The target is a TIGR03792 family protein from Cyanobacteriota.

Target sequence (residues named without a prefix): MVIEWLTFEMAPEHRERFIQADTEIWTAALSQYSGFVSKEIWIDPARENQVTAVIRWSTREAWKSIPGDALEPVAQRFNQALEFDYEMVESREFQVRRFPTTT

Starting antibody Fv (heavy chain HC and light chain LC, each numbered sequentially): VH: QVQLVQSGAEVKKPGASVKVSCKASGYTDDYYSMHWVRQAPGQGLEWMGRISLSNGITKYAPRLQDRVTMTRDTSTSTVYMELSSLRSEDTAVYYCARSRNGRISYWGQGTTVTVSS VL: DVVMTQSPLSLPVTLGQPASISCKSSQSPSSTYAIGNFNWFQQRPGQSPRRLIYWVSTRDSGVPDRFSGSGSGTDFTLKISRVEAEDVGVYYCMQEGLDHDTFGQGTRLEIK

Predicted complex (target, then binder):
Amino acid sequence: MVIEWLTFEMAPEHRERFIQADTEIWTAALSQYSGFVSKEIWIDPARENQVTAVIRWSTREAWKSIPGDALEPVAQRFNQALEFDYEMVESREFQVRRFPTTT
Amino acid sequence: QVQLVQSGAEVKKPGASVKVSCKASGYTDDYYSMHWVRQAPGQGLEWMGRISLSNGITKYAPRLQDRVTMTRDTSTSTVYMELSSLRSEDTAVYYCARSRNGRISYWGQGTTVTVSS
Amino acid sequence: DVVMTQSPLSLPVTLGQPASISCKSSQSPSSTYAIGNFNWFQQRPGQSPRRLIYWVSTRDSGVPDRFSGSGSGTDFTLKISRVEAEDVGVYYCMQEGLDHDTFGQGTRLEIK
């Protein structure tokens, strides 16, 4: 399992619209792929202008094999839905090294 | 409408420093980055770095990181680029450019910096 | 670091004919949301650069529809369907990264 960890910045008044558009456009599109496991949106209470997306992929191969030309229209639709500036300020990849204890 | 106005042309000697300003107007929030791009005579565009207006965090081109410093004054919506230890190859037009949707979009008019003995 | 390679570097074109400029990146985007962090800029003689295309294929405001961008992965193309006299200038591709951005060398478009 691989974690895609992304942090974005924008004006605080636009944060909720960003999260809504992300859910409706990015999450909806990515959830169609079999390698997609889950996605969470995290808010740092001390940093009102930040949104963190945490995407869990089953394998790095399943994540990286999604064709760029399949995702390009999703990115365009997302950016066209937003009428404000935002920036990606962090992008990290983690490999899950230790899984939760099985029951 | 966003407008970027840069400081005037500068003539410097080798070994000196130059500080170029870029003032943004027509937009009121500070949640964007300002980029600096330079162009030597007859040459292509070279990205120098960026500064976040909101938190002052900088990213510099590895080739320049030892000599470039970018700062901001959020009260005046102004950013500064300072290049030290000037050489003749630093002769260029220096542009500020503002991001929109994480993308370089608006450009200043350019500032000519000439380094000559 | 990322290297952006443009082809051709010089492009003489007859008025009214199509033009095509290729750009190749040495690296693919590092994250899902970074797909399409690829742009085209135009610099007319004596002017500041202006953005033509962002997100690979989206025309900026006020850019004529004779300009189109395409590509994916590491291979990108700018096309002008019918070259006009006002299209003379240098065209730059650029890939935006998290830590730094990279321009191509530029393609000089001239009317022959």
């Amino acid at each position: 399992m691989v974690i895609e960890w992304l942090t974005f910045e924008m004006a605080p008044e636009h944060r909720e619209r960003f999260i809504q558009a992300d859910t409706e456009i990015w999450t909806a599109a990515l959830s169609q792929y079999s390698g997609f496991v889950s996605k969470e949106i995290w808010i740092d209470p001390a940093r009102e202008n930040q949104v963190t997306a945490v995407i869990r992929w089953s394998t790095r191969e399943a994540w990286k094999s999604i064709p760029g030309d399949a995702l390009e229209p999703v990115a365009q639709r997302f950016n066209q839905a937003l009428e404000f500036d935002y920036e990606m300020v962090e992008s990290r990849e983690f490999q899950v090294r230790r899984f939760p204890t099985t029951t | 409408q966003v407008q970027l106005v840069q400081s005037g042309a500068e003539v410097k000697k080798p070994g000196a420093s130059v500080k170029v300003s870029c003032k943004a107007s027509g937009y009121t929030d500070d949640y964007y980055s300002m980029h600096w791009v330079r162009q030597a005579p007859g040459q292509g565009l070279e990205w120098m770095g960026r500064i976040s207006l909101s938190n002052g965090i900088t990213k510099y081109a590895p080739r320049l990181q030892d000599r470039v410093t970018m700062t901001r004054d959020t009260s005046t919506s102004t950013v500064y680029m300072e290049l030290s230890s000037l050489r003749s190859e630093d002769t260029a037009v220096y542009y500020c450019a503002r991001s929109r949707n994480g993308r370089i979009s608006y450009w200043g008019q350019g500032t000519t910096v000439t380094v000559s003995s | 670091d990322v290297v952006m390679t443009q082809s051709p570097l010089s492009l003489p074109v007859t008025l009214g004919q199509p033009a095509s400029i290729s750009c190749k990146s040495s690296q693919s985007p590092s994250s899902t949301y970074a797909i399409g962090n690829f742009n085209w800029f135009q610099q007319r003689p004596g002017q500041s650069p202006r953005r033509l295309i962002y997100w690979v294929s989206t025309r900026d405001s006020g850019v004529p529809d004779r300009f189109s961008g395409s590509g994916s992965g590491t291979d990108f193309t700018l096309k002008i369907s019918r070259v006009e006299a006002e299209d003379v200038g240098v065209y730059y591709c650029m890939q935006e990264g998290l830590d730094h951005d990279t321009f191509g060398q530029g393609t000089r478009l001239e009317i022959k």

All structures and binding changes described here are computed predictions, not measurements.

The first candidate is HC N55->F/LC S31->L. In the starting design, which serves as the parent, HC N55 hydrogen-bonds to E9 and LC S31 grazes E4, L6, M88 and S91. Adding these mutations should make binding weaker. HC F55 leaves E9 for R47, N49 and Q50, and LC L31 presses against E4, L6 and S91, while LC L98 loses V89 and E90. The new leucine may crowd its neighbour off that strand.

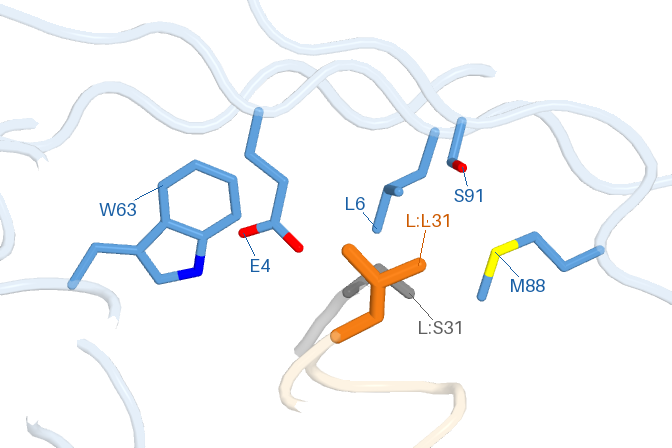
LC S31->L with E4, L6, W63, M88 and S91, showing the old side chain in gray, the new one in orange and target residues in blue. Throughout, dashed lines are the polar contacts of just the one model drawn; the text goes by what most predictions agree on, which may be fewer bonds.

In HC S33->E/LC S31->Y/LC V56->E, the HC serine being replaced hydrogen-bonds to E87, the LC serine lies near E4, L6, M88 and S91, and the valine rests on E72. For this variant, predicted binding strength shrinks sharply. No reliable pose emerges, so contacts cannot explain the result, though placing glutamates beside E87 and E72 plausibly causes repulsion.

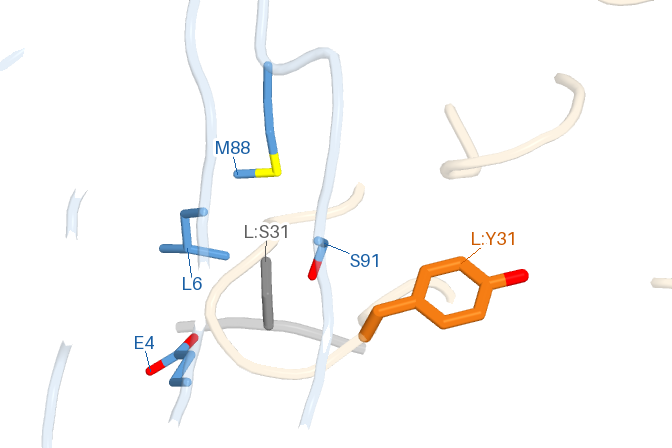
LC S31->Y laid onto the parent's pose, with E4, L6, M88 and S91.

Next is HC Y31->R/HC S99->Y/HC R100->H/LC I35->L. HC Y31 covers M10, A11, P12 and N49, HC S99 and HC R100 sit by D85, and LC I35 meets G68, L71 and E72. Against the parent, the prediction is weaker binding. HC H100 gains a bond to the Y86 backbone, but HC R31 only skims A11 and H14, LC L35 keeps just L71, and the salt bridge from HC R98 to D85 disappears. These losses probably outweigh the gain.

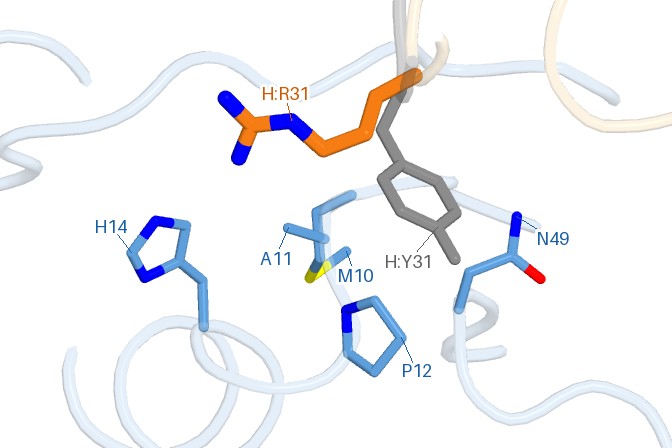
HC Y31->R with M10, A11, P12, H14 and N49.

HC Y27->R/HC S52->Y/LC Y33->V replaces a tyrosine with no steady contact, a serine near E9, and a tyrosine that nestles among L6, F8, W26 and M88 while hydrogen-bonding to D22 and K39. These mutations should weaken binding. HC Y52 bonds to E9, but LC V33 reaches only L6 and F8. Valine seems too short for this site and has no hydroxyl for its polar residues.

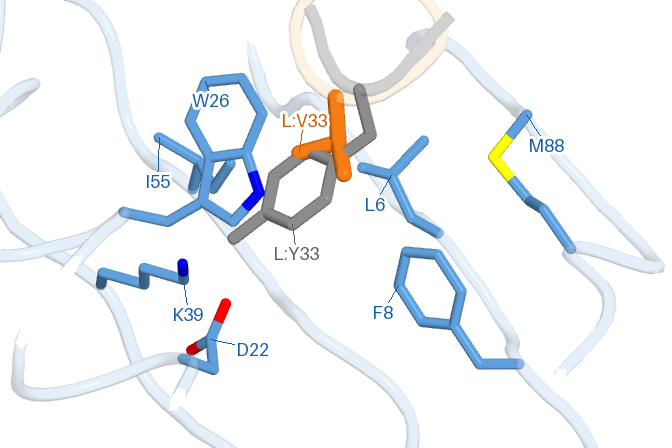
LC Y33->V with L6, F8, D22, W26, K39, I55 and M88.

HC Y31->F/HC N55->R/HC N101->R/LC A34->V alters, respectively, the contact with M10 to P12 and N49, the bond to E9, a backbone bond to D85 and a light touch on M88. Modelled binding strength falls. The arginines form salt bridges with E9 and D85, yet HC F31 loses P12 and N49. LC V34 leans on M88, while nearby LC T32 loses L30 and its bond to W63. The added salt bridges apparently cannot make up for the poorer fit.

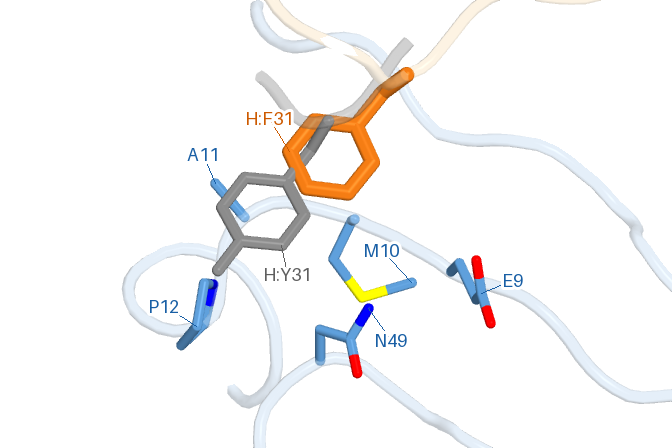
HC Y31->F with E9, M10, A11, P12 and N49.

HC I57->S/LC I35->Y exchanges an isoleucine with no lasting target contact and another lying against G68, L71 and E72. Compared with the parent, predicted binding is stronger, and this candidate becomes the parent. LC Y35 meets the same helix residues, while LC S31 gains M88 and a bond to E4, and LC T32 reaches L71. The broad ring may lie well over the small G68 and settle the whole CDR-L1 loop, although the two mutations are not tested separately.

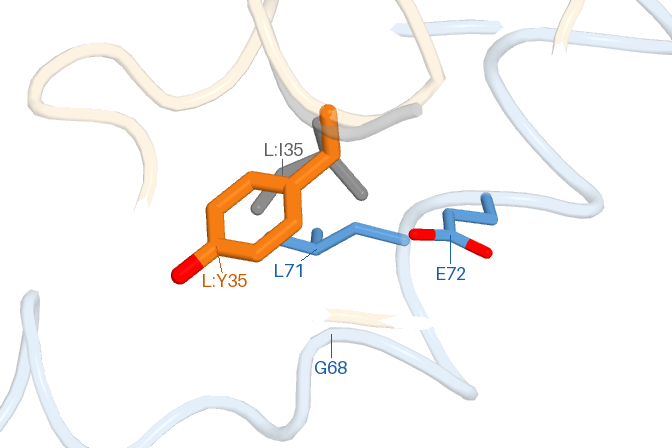
LC I35->Y with G68, L71 and E72.

HC N101->Y/LC Y33->V/LC Y35->Q changes the asparagine whose backbone bonds to D85, the tyrosine among L6, F8, W26, D22 and K39, and the tyrosine on G68, L71 and E72. Adding this set should make binding much weaker. HC Y101 keeps the backbone bond, but LC V33 cannot bond to D22 or K39, LC Q35 loses G68, and LC T32 leaves W26. Removing both rings likely loosens the loop.

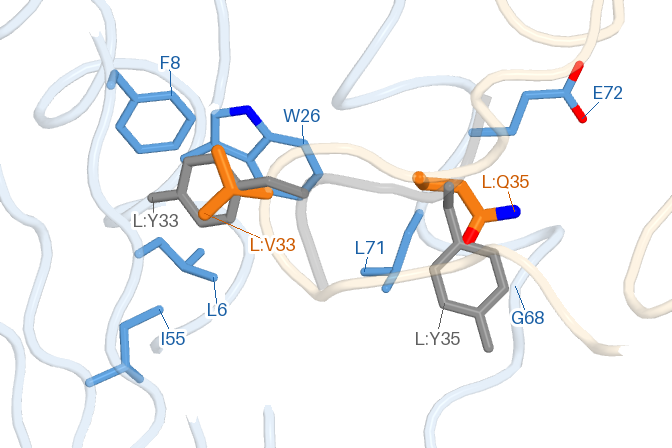
LC Y33->V/LC Y35->Q with L6, F8, W26, I55, G68, L71 and E72.

In HC Y31->D/HC L53->P/HC R100->G/HC N101->K, the outgoing tyrosine covers M10 to P12 and N49, the leucine has no stable partner, the arginine brushes D85, and the asparagine's backbone bonds to it. Predicted binding strength persists at about the same level, and the parent is kept. HC D31 bonds to H14, though it sits near the like charge of E13, and HC K101 bonds to the backbone of Q80 and L82. Along with new contacts from HC Y32, these may offset the lost bonds to D85 and E87.

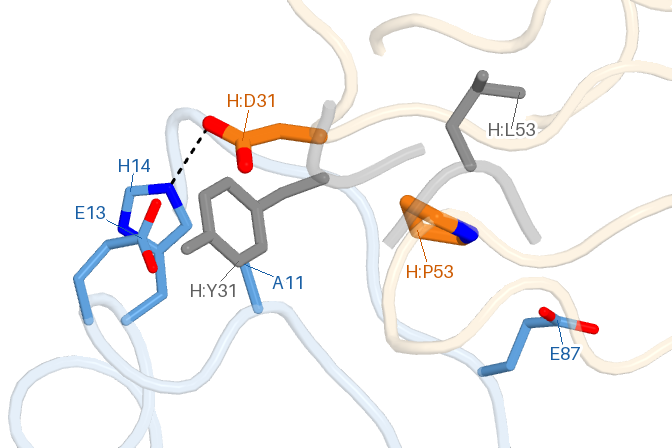
HC Y31->D/HC L53->P, with the parent laid onto the new pose, beside A11, E13, H14 and E87.

HC R100->E/LC A34->G/LC Y35->L/LC G36->V replaces the ring on G68, L71 and E72, along with an arginine, alanine and glycine that lightly touch D85, M88 and E72, respectively. Relative to the parent, computed binding is weaker. The pose shifts: LC L35 meets W26 and L71, LC V36 finds no steady partner, and the bonds from LC S30 to K64 and LC S31 to E4 vanish. Changing three consecutive residues probably reshapes CDR-L1.

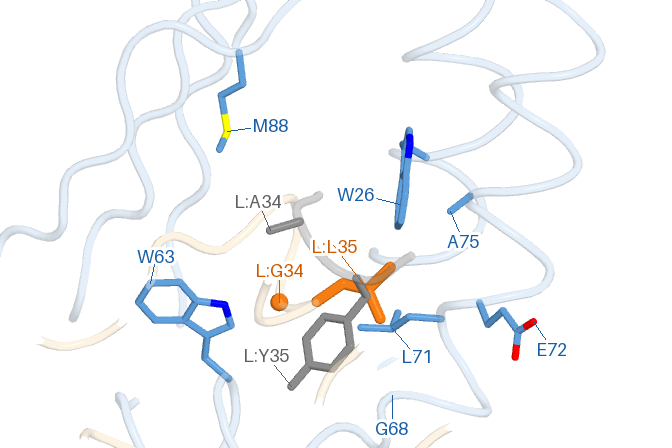
LC Y35->L/LC A34->G with W26, W63, G68, L71, E72, A75 and M88.

HC Y31->D/HC N55->S/LC G36->N changes the tyrosine on M10 to P12 and N49, an asparagine now only grazing E9, and a glycine at the edge of E72. Adding these should make binding tighter, and all three are carried forward. LC N36 hydrogen-bonds to E72, Q76 and N79 and rests on A75, while the two new HC residues make only faint contact. The likeliest source of the gain is the new amide, which can both donate and accept bonds along this polar helix face.

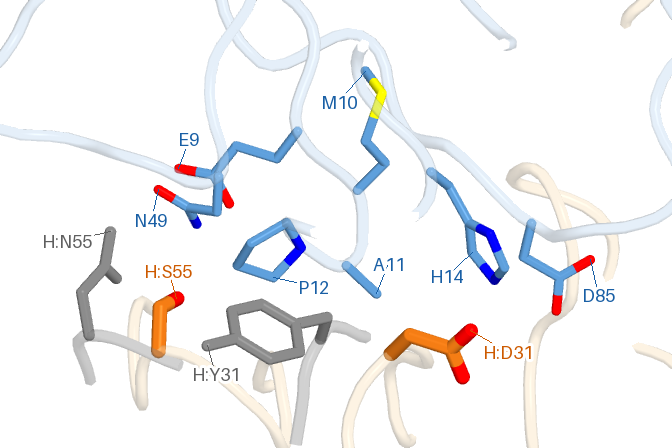
HC Y31->D/HC N55->S with E9, M10, A11, P12, H14, N49 and D85.

Next comes HC R50->W/LC S30->Q/LC T32->F/LC N36->I. HC R50 forms a salt bridge with E87, LC S30 skirts K64 and S91, and LC N36 bonds to E72, Q76 and N79. LC T32 bonds to E4 and W63 while tucked against W26, L30 and L71. For this variant, expected binding strength drops steeply. The complex cannot be placed with confidence, leaving no new contacts to interpret. Trading three bonding side chains for hydrophobic ones is a plausible cause.

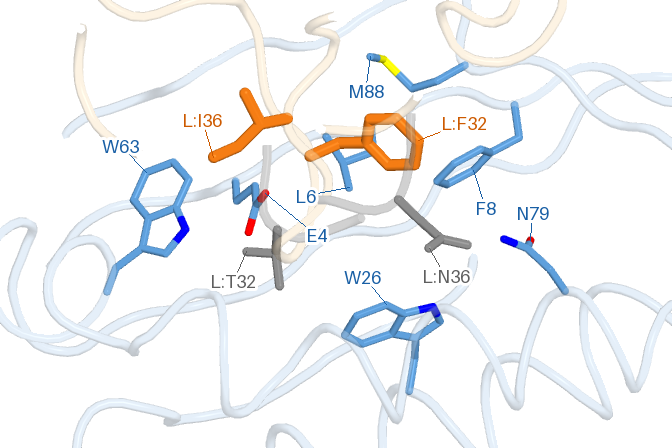
LC T32->F/LC N36->I with E4, L6, F8, W26, W63, N79 and M88.

HC S55->R/HC R100->N/LC Y33->F/LC Y35->F alters a serine near E9 and an arginine on D85. It also strips the hydroxyls from the tyrosine bonded to D22 and K39 and the one on G68, L71 and E72. Against the parent, the prediction is far weaker binding. HC R55 forms salt bridges with E9 and E87, but LC F33 loses both hydrogen bonds, LC F35 loses E72, and LC N36 releases A75 and N79. This suggests that aromatic rings alone are not enough.

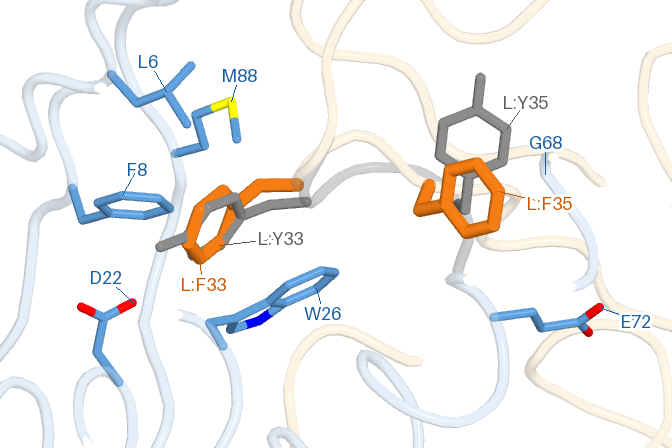
LC Y33->F/LC Y35->F with L6, F8, D22, W26, G68, E72 and M88.

HC S99->L/HC R100->E/LC Y35->L/LC N36->V replaces two HC residues beside D85 and the LC pair that spans the helix from G68 to N79. These mutations should weaken binding greatly. LC L35 holds only L71, and LC V36 touches A75 and Q76 without hydrogen bonds. The reduced hold on the helix is a likely cause, and HC E100 may add repulsion where it meets D85.

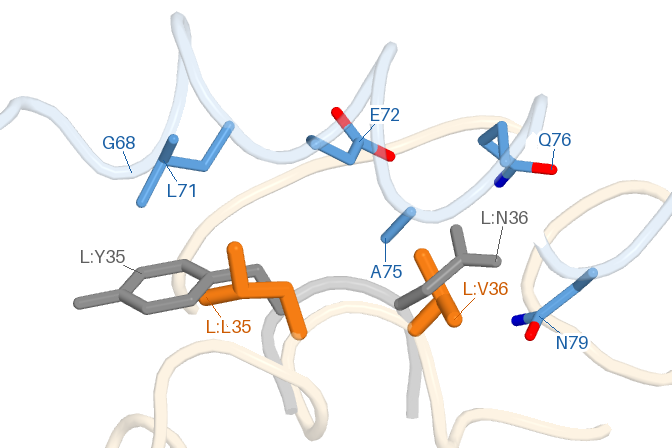
LC N36->V/LC Y35->L with G68, L71, E72, A75, Q76 and N79.

In LC Y35->V/LC T58->N, the outgoing tyrosine lies on G68, L71 and E72, and the threonine bonds to Q76. Predicted binding strength shrinks. LC V35 retains only L71, LC N58 scarcely reaches Q76, and LC N36 loses its bond to N79. Both mutations reduce contact with the same helix, so either could contribute.

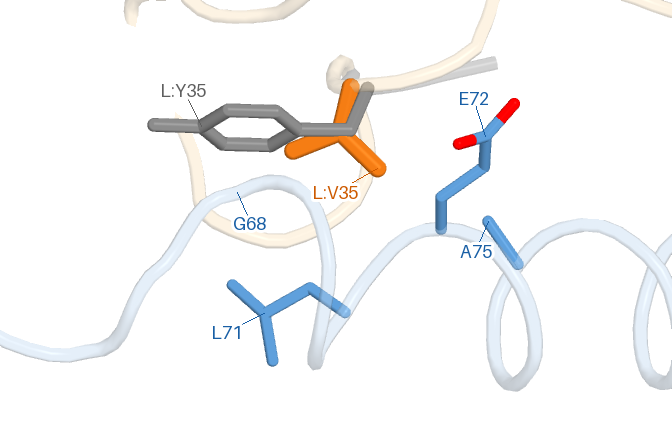
LC Y35->V with G68, L71, E72 and A75.

HC D31->Y/HC N101->G/HC G102->S/LC Y35->P changes an aspartate loosely facing A11, H14 and D85, an asparagine on D85 and Y86, a glycine without steady contact, and the ring on G68, L71 and E72. Compared with the parent, modelled binding is far weaker. HC Y31 regains its original contacts and LC P35 still meets the helix, but the pose moves, HC R50 loses its salt bridge to E87, and LC T32 leaves L71. The proline and the relocated glycine may distort their loops.

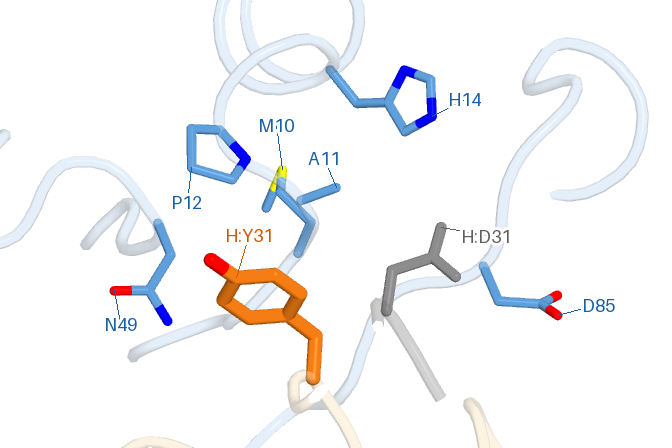
HC D31->Y with M10, A11, P12, H14, N49 and D85.

HC D31->Y/HC S52->L/HC L53->P/LC L98->I replaces the same aspartate near A11, H14 and D85, two CDR-H2 residues with no stable partners, and a leucine lying along M88 to S91. Adding this set should make binding tighter, and it is kept. HC Y31 again covers M10, A11, P12 and N49, HC L52 brushes E9 and E87, and LC I98 holds M88, E90 and S91. HC R100 also gains a salt bridge with E87. That bridge and the restored ring, this time with CDR-L1 unchanged, may explain the improvement, but no mutation is isolated.

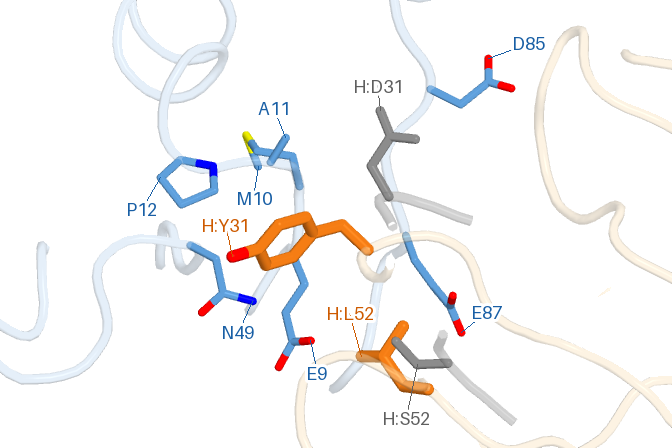
HC D31->Y/HC S52->L with E9, M10, A11, P12, N49, D85 and E87.

This candidate is the best overall, with a confidently modelled interface and much stronger predicted binding than the start. Its net mutations are HC S52->L/HC L53->P/HC N55->S/HC I57->S/LC I35->Y/LC G36->N/LC L98->I.

Final sequences: VH: QVQLVQSGAEVKKPGASVKVSCKASGYTDDYYSMHWVRQAPGQGLEWMGRILPSSGSTKYAPRLQDRVTMTRDTSTSTVYMELSSLRSEDTAVYYCARSRNGRISYWGQGTTVTVSS VL: DVVMTQSPLSLPVTLGQPASISCKSSQSPSSTYAYNNFNWFQQRPGQSPRRLIYWVSTRDSGVPDRFSGSGSGTDFTLKISRVEAEDVGVYYCMQEGIDHDTFGQGTRLEIK

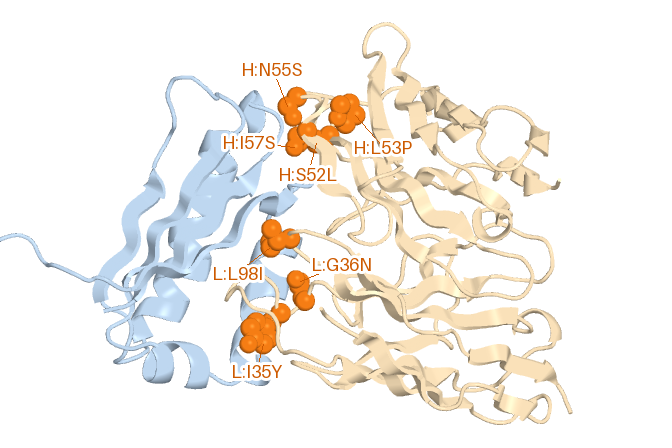
The whole final complex, with the target in pale blue, the binder in pale orange and side chains that differ from the start as orange spheres.

The predictions favor a CDR-L1 that combines hydrophobic contact with well-placed polar groups. LC 32 suits a small threonine that bonds to E4 and W63. LC 33 suits tyrosine, with its ring among L6, F8, W26 and M88 and its hydroxyl reaching D22 and K39. On the helix, the favored pair is tyrosine at LC 35, over G68, L71 and E72, and asparagine at LC 36, bonding to Q76 and N79 with support from LC T58. A branched aliphatic residue at LC 98 covers the strand from M88 to S91.

The HC appears more tolerant. The best model has tyrosine at HC 31 against M10 to P12 and N49, although aspartate is accepted there in some combinations, and arginines at HC 50 and HC 100 paired with E87.

Because the mutations come in groups, the cautions are inferences. The predictions disfavor bulk at LC 31 or LC 32, replacing either CDR-L1 tyrosine, hydrophobic residues at LC 36, and glutamates facing E72, D85 or E87. Extra HC salt bridges are not expected to rescue a design that loosens CDR-L1.